A nanobody against an ArsR family transcriptional regulator

A proline, the first of two in a row on a target loop, lies under three of the nanobody's side chains and makes a good landmark for this site. The loop continues through a glutamate and a lysine, and a nearby helix presents a threonine and a tyrosine. The target is an ArsR family transcriptional regulator from the Bacteroidota/Chlorobiota group, possibly one domain of it. Every structure and every effect on binding described here is computed rather than measured.

Target: MNLRIATEIGKCLSNKIRFQILEWLKEPEKHFPPHETLKHFNDGVCVTYIQEKTGLSQSTISTYLTNMEKCGLLISTRHGKWSYLKRNEATIKAFTEYLT

Starting nanobody: QVQLVESGGGLVQAGGSLRLSCAASGSSFSTYDIGWYRQAPGKQRDFLAVIYRDGSTYYADSVKGRFTISRDNAKNTAYLQMNSLKVEDTAVYYCAAWDPSRPAKFYWGQGTQVTVSS

Here is the predicted structure of the unmutated complex.
């Protein structure tokens, strides 16, 4: 973790909805059904369920999730035609340690 | 496209039971996963339970052991049996249906009020 990368993470988290997505993914079983393909949350929550929960346009949410993945906050896993998102705990830990 | 109508809500004392129904019309019911959600005033809509099109189920921890989801594909209806109700269960209850083979198209009912009094 360096100043440039930490700054990009800070920019990504400057939005309430992107922050809220990170909070929901702390406890996905409280907020989302597991997708029927997996029936578990080991690889995260199906992207379509995150999009539905935010209530924002598909284009806006797609941009948000892409930005969060690019800045390293989320990990994407693909099974067939479906993508699943979970927190990148290593990046989140490195960011909090950098700040302290 | 599917249309959903919830029924069975009402006023019940704490410790009591209610059975909610979700009647579907339109498209083939058997191709959908069916979920139940609730929304209390000023709160986000919370997931409760899903019954997948293969008949398997998943429950949120907050209702596991108290609520039972089921479906009857011949009647195009899903159910939520709610036992041991608490004041905290007071909310508008919604059923939802989605085709798990397609992106981001959830169909919602209009909701049914459940009020649990102490």
């Amino acid at each position: 973790m360096n100043l440039r990368i930490a700054t990009e993470i800070g920019k990504c988290l400057s939005n309430k909805i992107r922050f809220q997505i990170l909070e929901w993914l702390k406890e996905p079983e409280k907020h989302f059904p597991p997708h029927e393909t997996l029936k578990h949350f080991n690889d995260g929550v199906c992207v379509t369920y995150i999009q539905e929960k935010t209530g924002l346009s598909q284009s806006t949410i797609s941009t948000y999730l892409t930005n969060m993945e690019k800045c390293g906050l989320l990990i994407s896993t693909r099974h067939g035609k479906w993508s699943y998102l979970k927190r990148n705990e290593a990046t989140i830990k490195a960011f909090t340690e950098y700040l302290t | 496209q599917v249309q959903l109508v919830e029924s069975g809500g009402g006023l019940v004392q704490a410790g009591g039971s209610l059975r909610l129904s979700c009647a579907a019309s339109g498209s083939s019911f058997s191709t959908y996963d069916i979920g139940w959600y609730r929304q209390a005033p000023g709160k986000q809509r919370d997931f409760l339970a899903v019954i997948y099109r293969d008949g398997s189920t998943y429950y949120a921890d907050s209702v596991k052991g108290r609520f039972t989801i089921s479906r009857d594909n011949a009647k195009n209806t899903a159910y939520l049996q709610m036992n041991s109700l608490k004041v905290e269960d007071t909310a508008v209850y919604y059923c939802a249906a989605w085709d798990p083979s397609r992106p981001a198209k959830f169909y919602w009912g209009q909701g049914t009020q459940v009020t649990v009094s102490s």

Numbering is sequential along each chain, with no antibody scheme. The landmark is target P33, covered by binder F47, V50 and W98. Mutations are always in the binder, and each step is made on and compared with the reference, the best design so far, initially the starting nanobody.

The first step pairs Y52F with F106A, and predicted affinity falls. In CDR2, Y52 hydrogen-bonds to the backbone of target P34 and lies against target E36 and K39, while F106 in CDR3 rests on target Y49 and E52. The mutations remove a hydroxyl and a ring, either of which could matter, and the variant cannot be placed reliably.

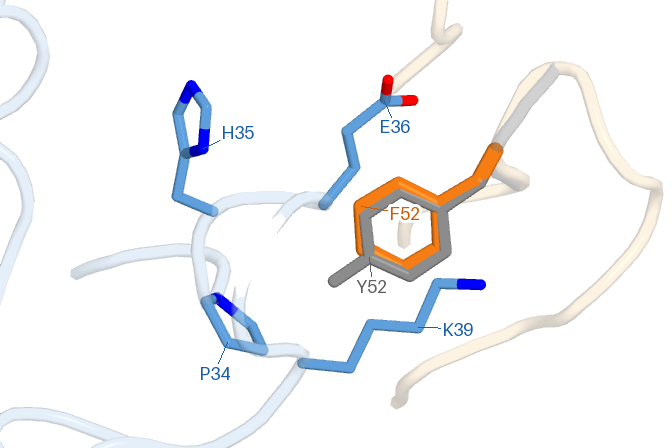
Y52F laid onto the earlier pose near target P34, H35, E36 and K39, with the old side chain gray, the new one orange and target residues blue. In every panel, a dashed line is a polar contact in that particular model; some don't hold up in repeat predictions, and the text doesn't count them.

With Y52N alone, predicted affinity falls sharply, and no dependable pose emerges. Asparagine can hydrogen-bond, but is probably too short to reach the target backbone or cover the loop as tyrosine does.

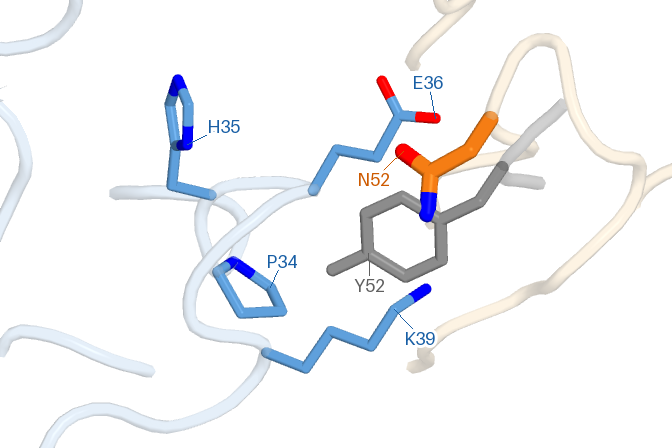
Y52N beside target P34, H35, E36 and K39.

P100L with F106Y gives a much lower predicted affinity. In CDR3, P100 touches target E36 and makes a backbone hydrogen bond to target H35. Leucine may loosen that turn, or the added hydroxyl at 106 may fit poorly; with the pose uncertain, neither can be singled out.

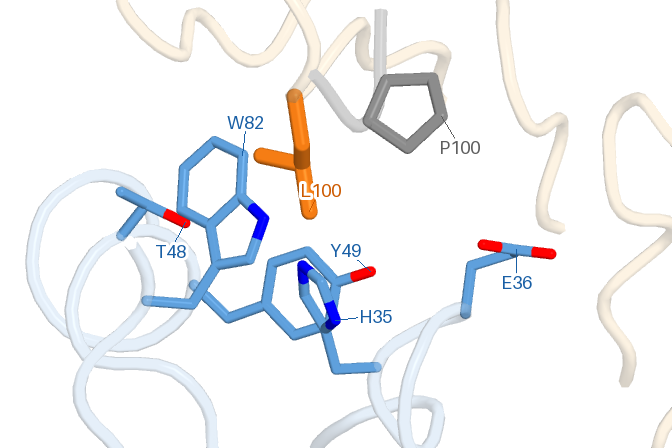
P100L near target H35, E36, T48, Y49 and W82.

When F106Y accompanies Y58H, predicted affinity is lower. Y58 in CDR2 lies against target P34 and F41, a nonpolar patch that a smaller, more polar histidine may cover less well. The variant's placement is unclear, and the blame could lie with either mutation.

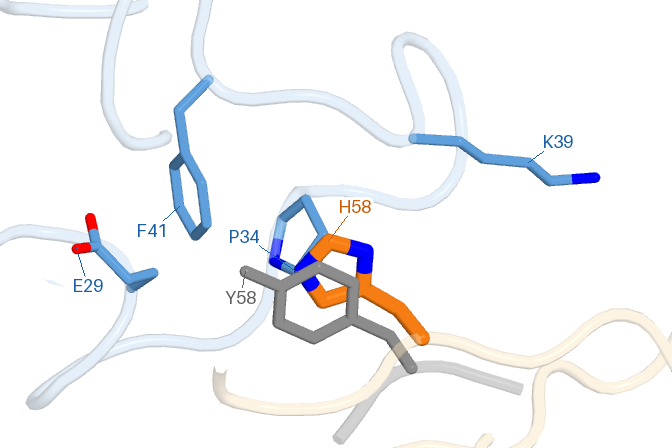
Y58H near target E29, P34, K39 and F41.

Next is Y52E, for which predicted affinity falls steeply, again without a trustworthy pose. A carboxylate might pair with target K39, but it also approaches target E36 and cannot donate to a backbone carbonyl. Taken with Y52N, this suggests that polarity is no substitute for the tyrosine.

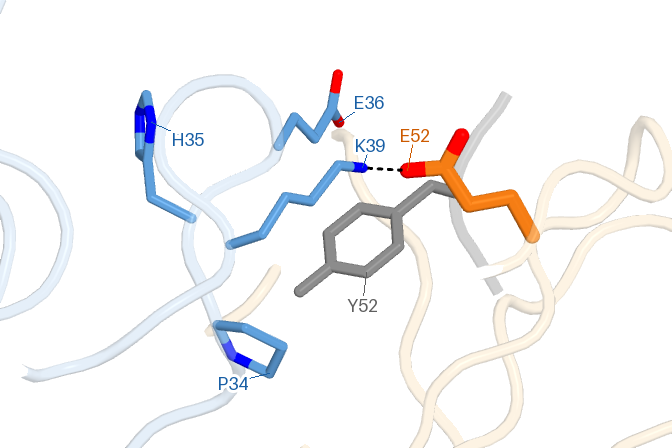
Y52E beside target P34, H35, E36 and K39.

R53L makes predicted affinity fall. This CDR2 arginine forms a salt bridge with target E36, which leucine cannot do. Losing a positive charge near the acid is a plausible cause, though there is no reliable model of the new contacts.

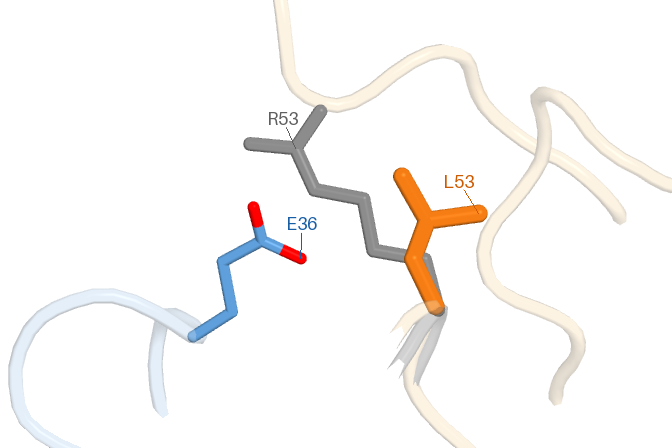
R53L beside target E36.

For D33K with F106K, predicted affinity is far lower. D33 in CDR1 sits close to the like charge of target E36, so lysine looks complementary on paper. However, it is long, and the second lysine replaces the ring on target Y49. No convincing pose separates these effects.

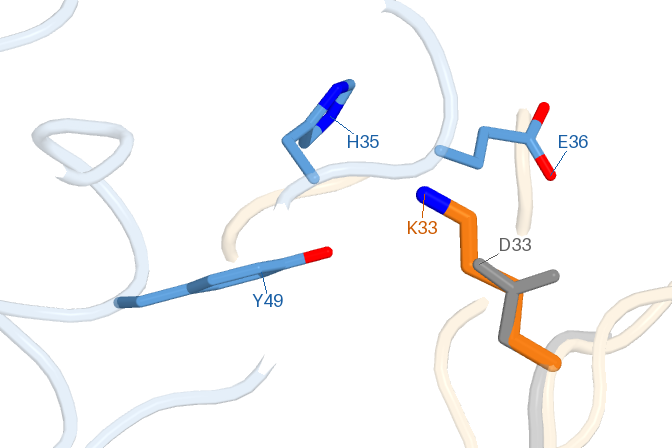
D33K laid onto the earlier pose near target H35, E36 and Y49.

D33S leaves predicted affinity essentially unchanged. Serine trades the like-charge approach for a hydrogen bond to target E36, but that is evidently not enough, and the reference keeps D33.

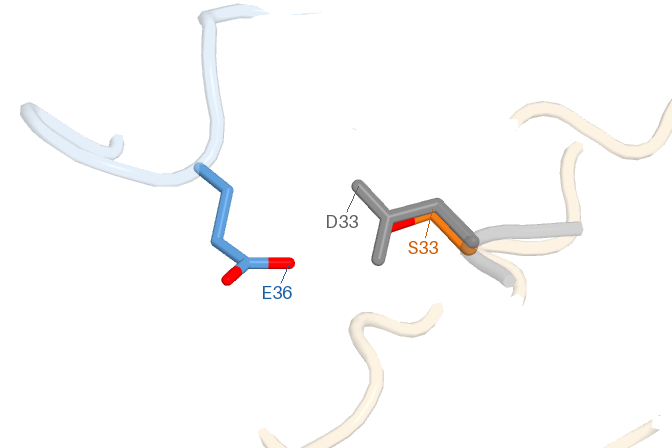
D33S beside target E36.

On making S56W, predicted affinity falls. The CDR2 serine hydrogen-bonds to target K39, whereas tryptophan only leans against it. The large indole apparently does not repay the lost bond, and the starting nanobody remains the reference.

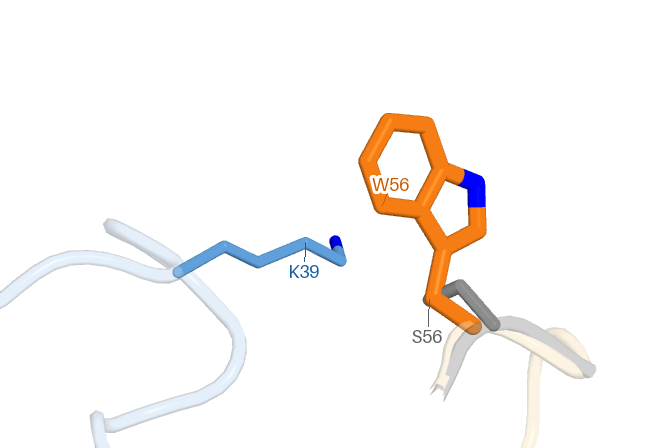
S56W beside target K39.

With D33N, predicted affinity rises. Asparagine keeps the shape of aspartate, sheds the charge and hydrogen-bonds to target E36. Since serine also makes that bond, the amide's reach or geometry may be the difference. Elsewhere, framework Q44 stops packing on target W24, framework R45 loses its backbone hydrogen bond to target K53, and the salt bridge from binder R53 disappears, so that bridge seems dispensable here. D33N enters the reference.

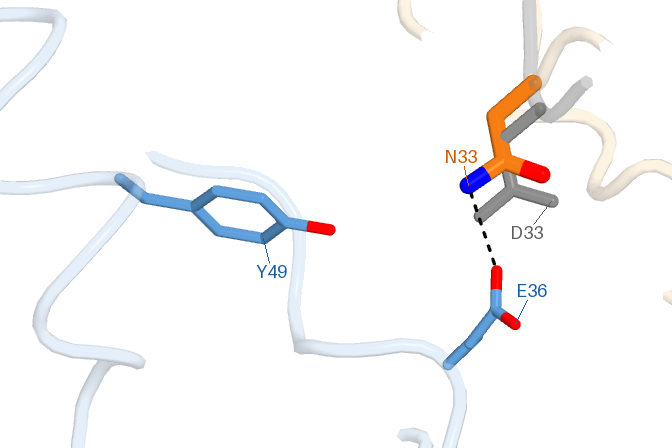
D33N near target E36 and Y49.

S56Y and A104H come together, and predicted affinity is higher. Y56 keeps the serine's packing on target K39 without its hydrogen bond, and H104 in CDR3 lies on target T48, as alanine did. Binder Q44 and R45 recover their lost contacts, while P100 eases away from target E36. Larger side chains may cover more surface, but S56W shows that bulk alone is insufficient, and neither mutation can take sole credit. Both are carried forward with N33.

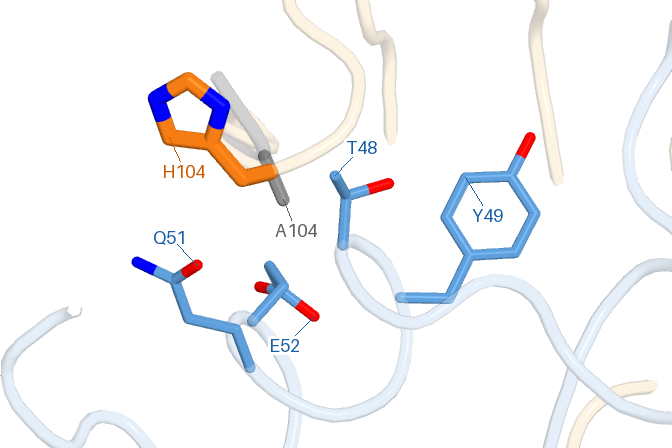
A104H near target T48, Y49, Q51 and E52.

Combining D54E with P100L, we find that predicted affinity falls. In CDR2, E54 preserves the aspartate's salt bridge to target K39. Where P100 only grazes target E36 and W82, leucine settles against target T48, Y49 and W82, with a backbone hydrogen bond to W82. However, binder H104 leaves target T48, and binder F47 loses its backbone hydrogen bond to target K30. The local gains may come at the expense of the wider fit.

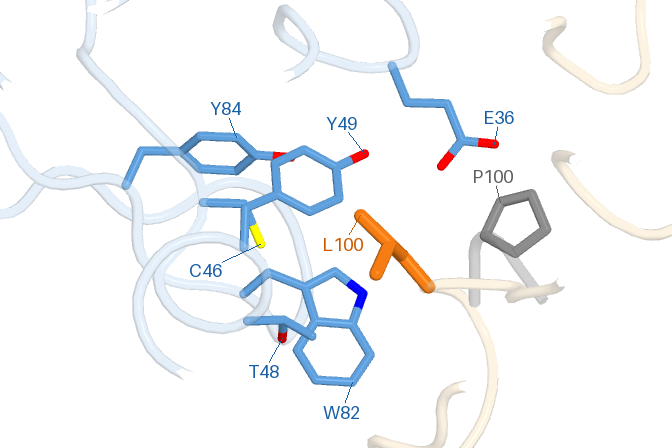
P100L, with the old binder laid onto the new pose, near target E36, C46, T48, Y49, W82 and Y84.

After P103Y, predicted affinity is much lower. This CDR3 proline nestles against target T48, Y49 and W82, whereas tyrosine merely brushes T48, Q51, Q58 and W82. Binder P100 regains target E36 and binder S101 makes a backbone hydrogen bond to target K81, without compensating. The compact, rigid proline probably both fills the recess and shapes the loop.

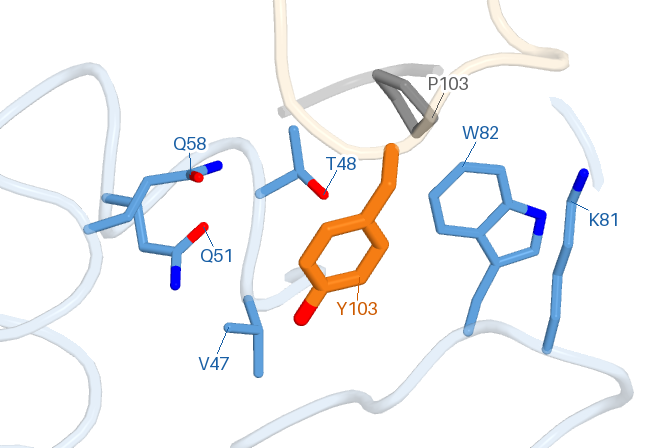
P103Y, with the old binder laid onto the new pose, near target V47, T48, Q51, Q58, K81 and W82.

Y56P with F106L makes predicted affinity fall a long way, and the pose becomes uncertain. Proline removes the ring lying on target K39 and may distort CDR2, while leucine offers target Y49 and E52 no flat aromatic face. Either could be responsible.

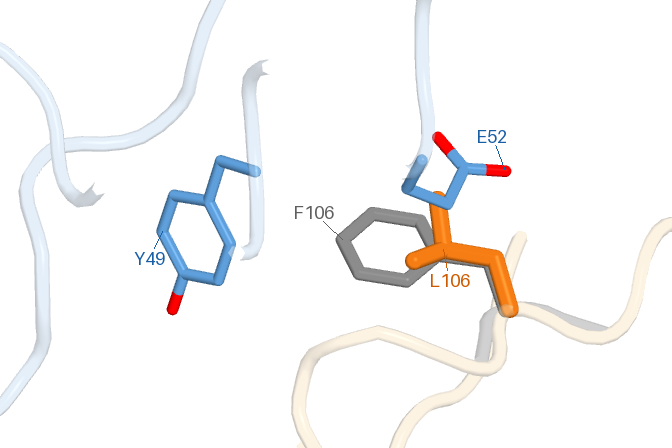
F106L laid onto the earlier pose beside target Y49 and E52.

Y58I with F106V also gives a far lower predicted affinity, with no credible placement. Both rings become short, branched side chains, so hydrophobicity alone seems inadequate on at least one patch, target P34 and F41 or target Y49 and E52.

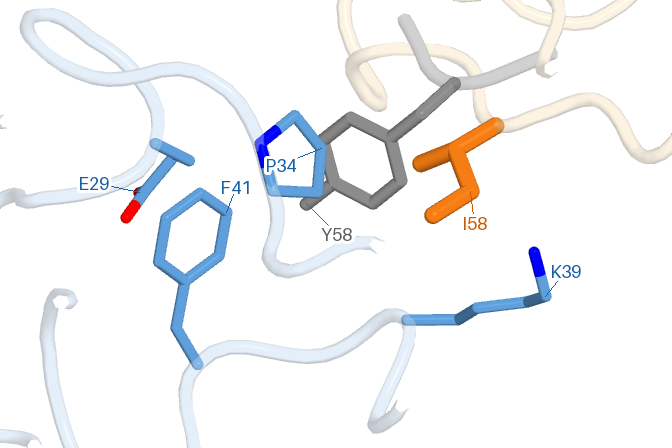
Y58I near target E29, P34, K39 and F41.

For N33S with H104S, predicted affinity falls markedly. S33 still hydrogen-bonds to target E36 and binder P100 regains its contact there, but S104 scarcely reaches target T48. The thinner cover may contribute, although the earlier steps also favor asparagine over serine at 33.

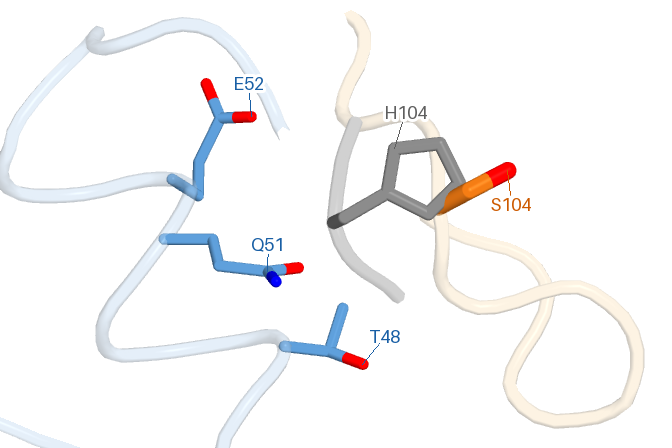
H104S near target T48, Q51 and E52.

The best design overall carries D33N, S56Y and A104H. Its predicted affinity is much higher than that of the starting nanobody, and its modelled interface is moderately confident.

Final nanobody: QVQLVESGGGLVQAGGSLRLSCAASGSSFSTYNIGWYRQAPGKQRDFLAVIYRDGYTYYADSVKGRFTISRDNAKNTAYLQMNSLKVEDTAVYYCAAWDPSRPHKFYWGQGTQVTVSS

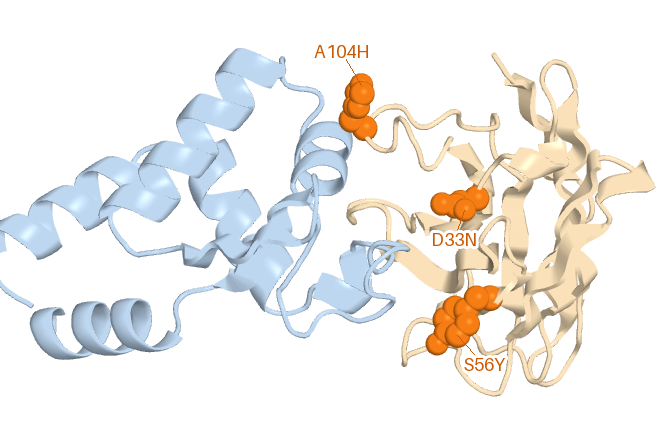
The final complex, with the target pale blue, the binder pale orange and side chains that differ from the start as orange spheres.

The predictions favor a binder that covers the target loop with rings and meets target E36 with a neutral amide at 33. They favor Y52 against the loop, Y58 on target P34 and F41, a compact P103 among target T48, Y49 and W82, and F106 on target Y49 and E52, although 58 and 106 change only in pairs. Y56 on target K39 and H104 on target T48 are favored jointly. Binder F47, V50 and W98 around target P33, and the framework hydrogen bonds from Q44, R45 and W108, support the modelled interface but are untested. The predictions argue for keeping R53, D54 and P100, and against an acid at 33, short polar residues at 52, tryptophan at 56 and tyrosine at 103.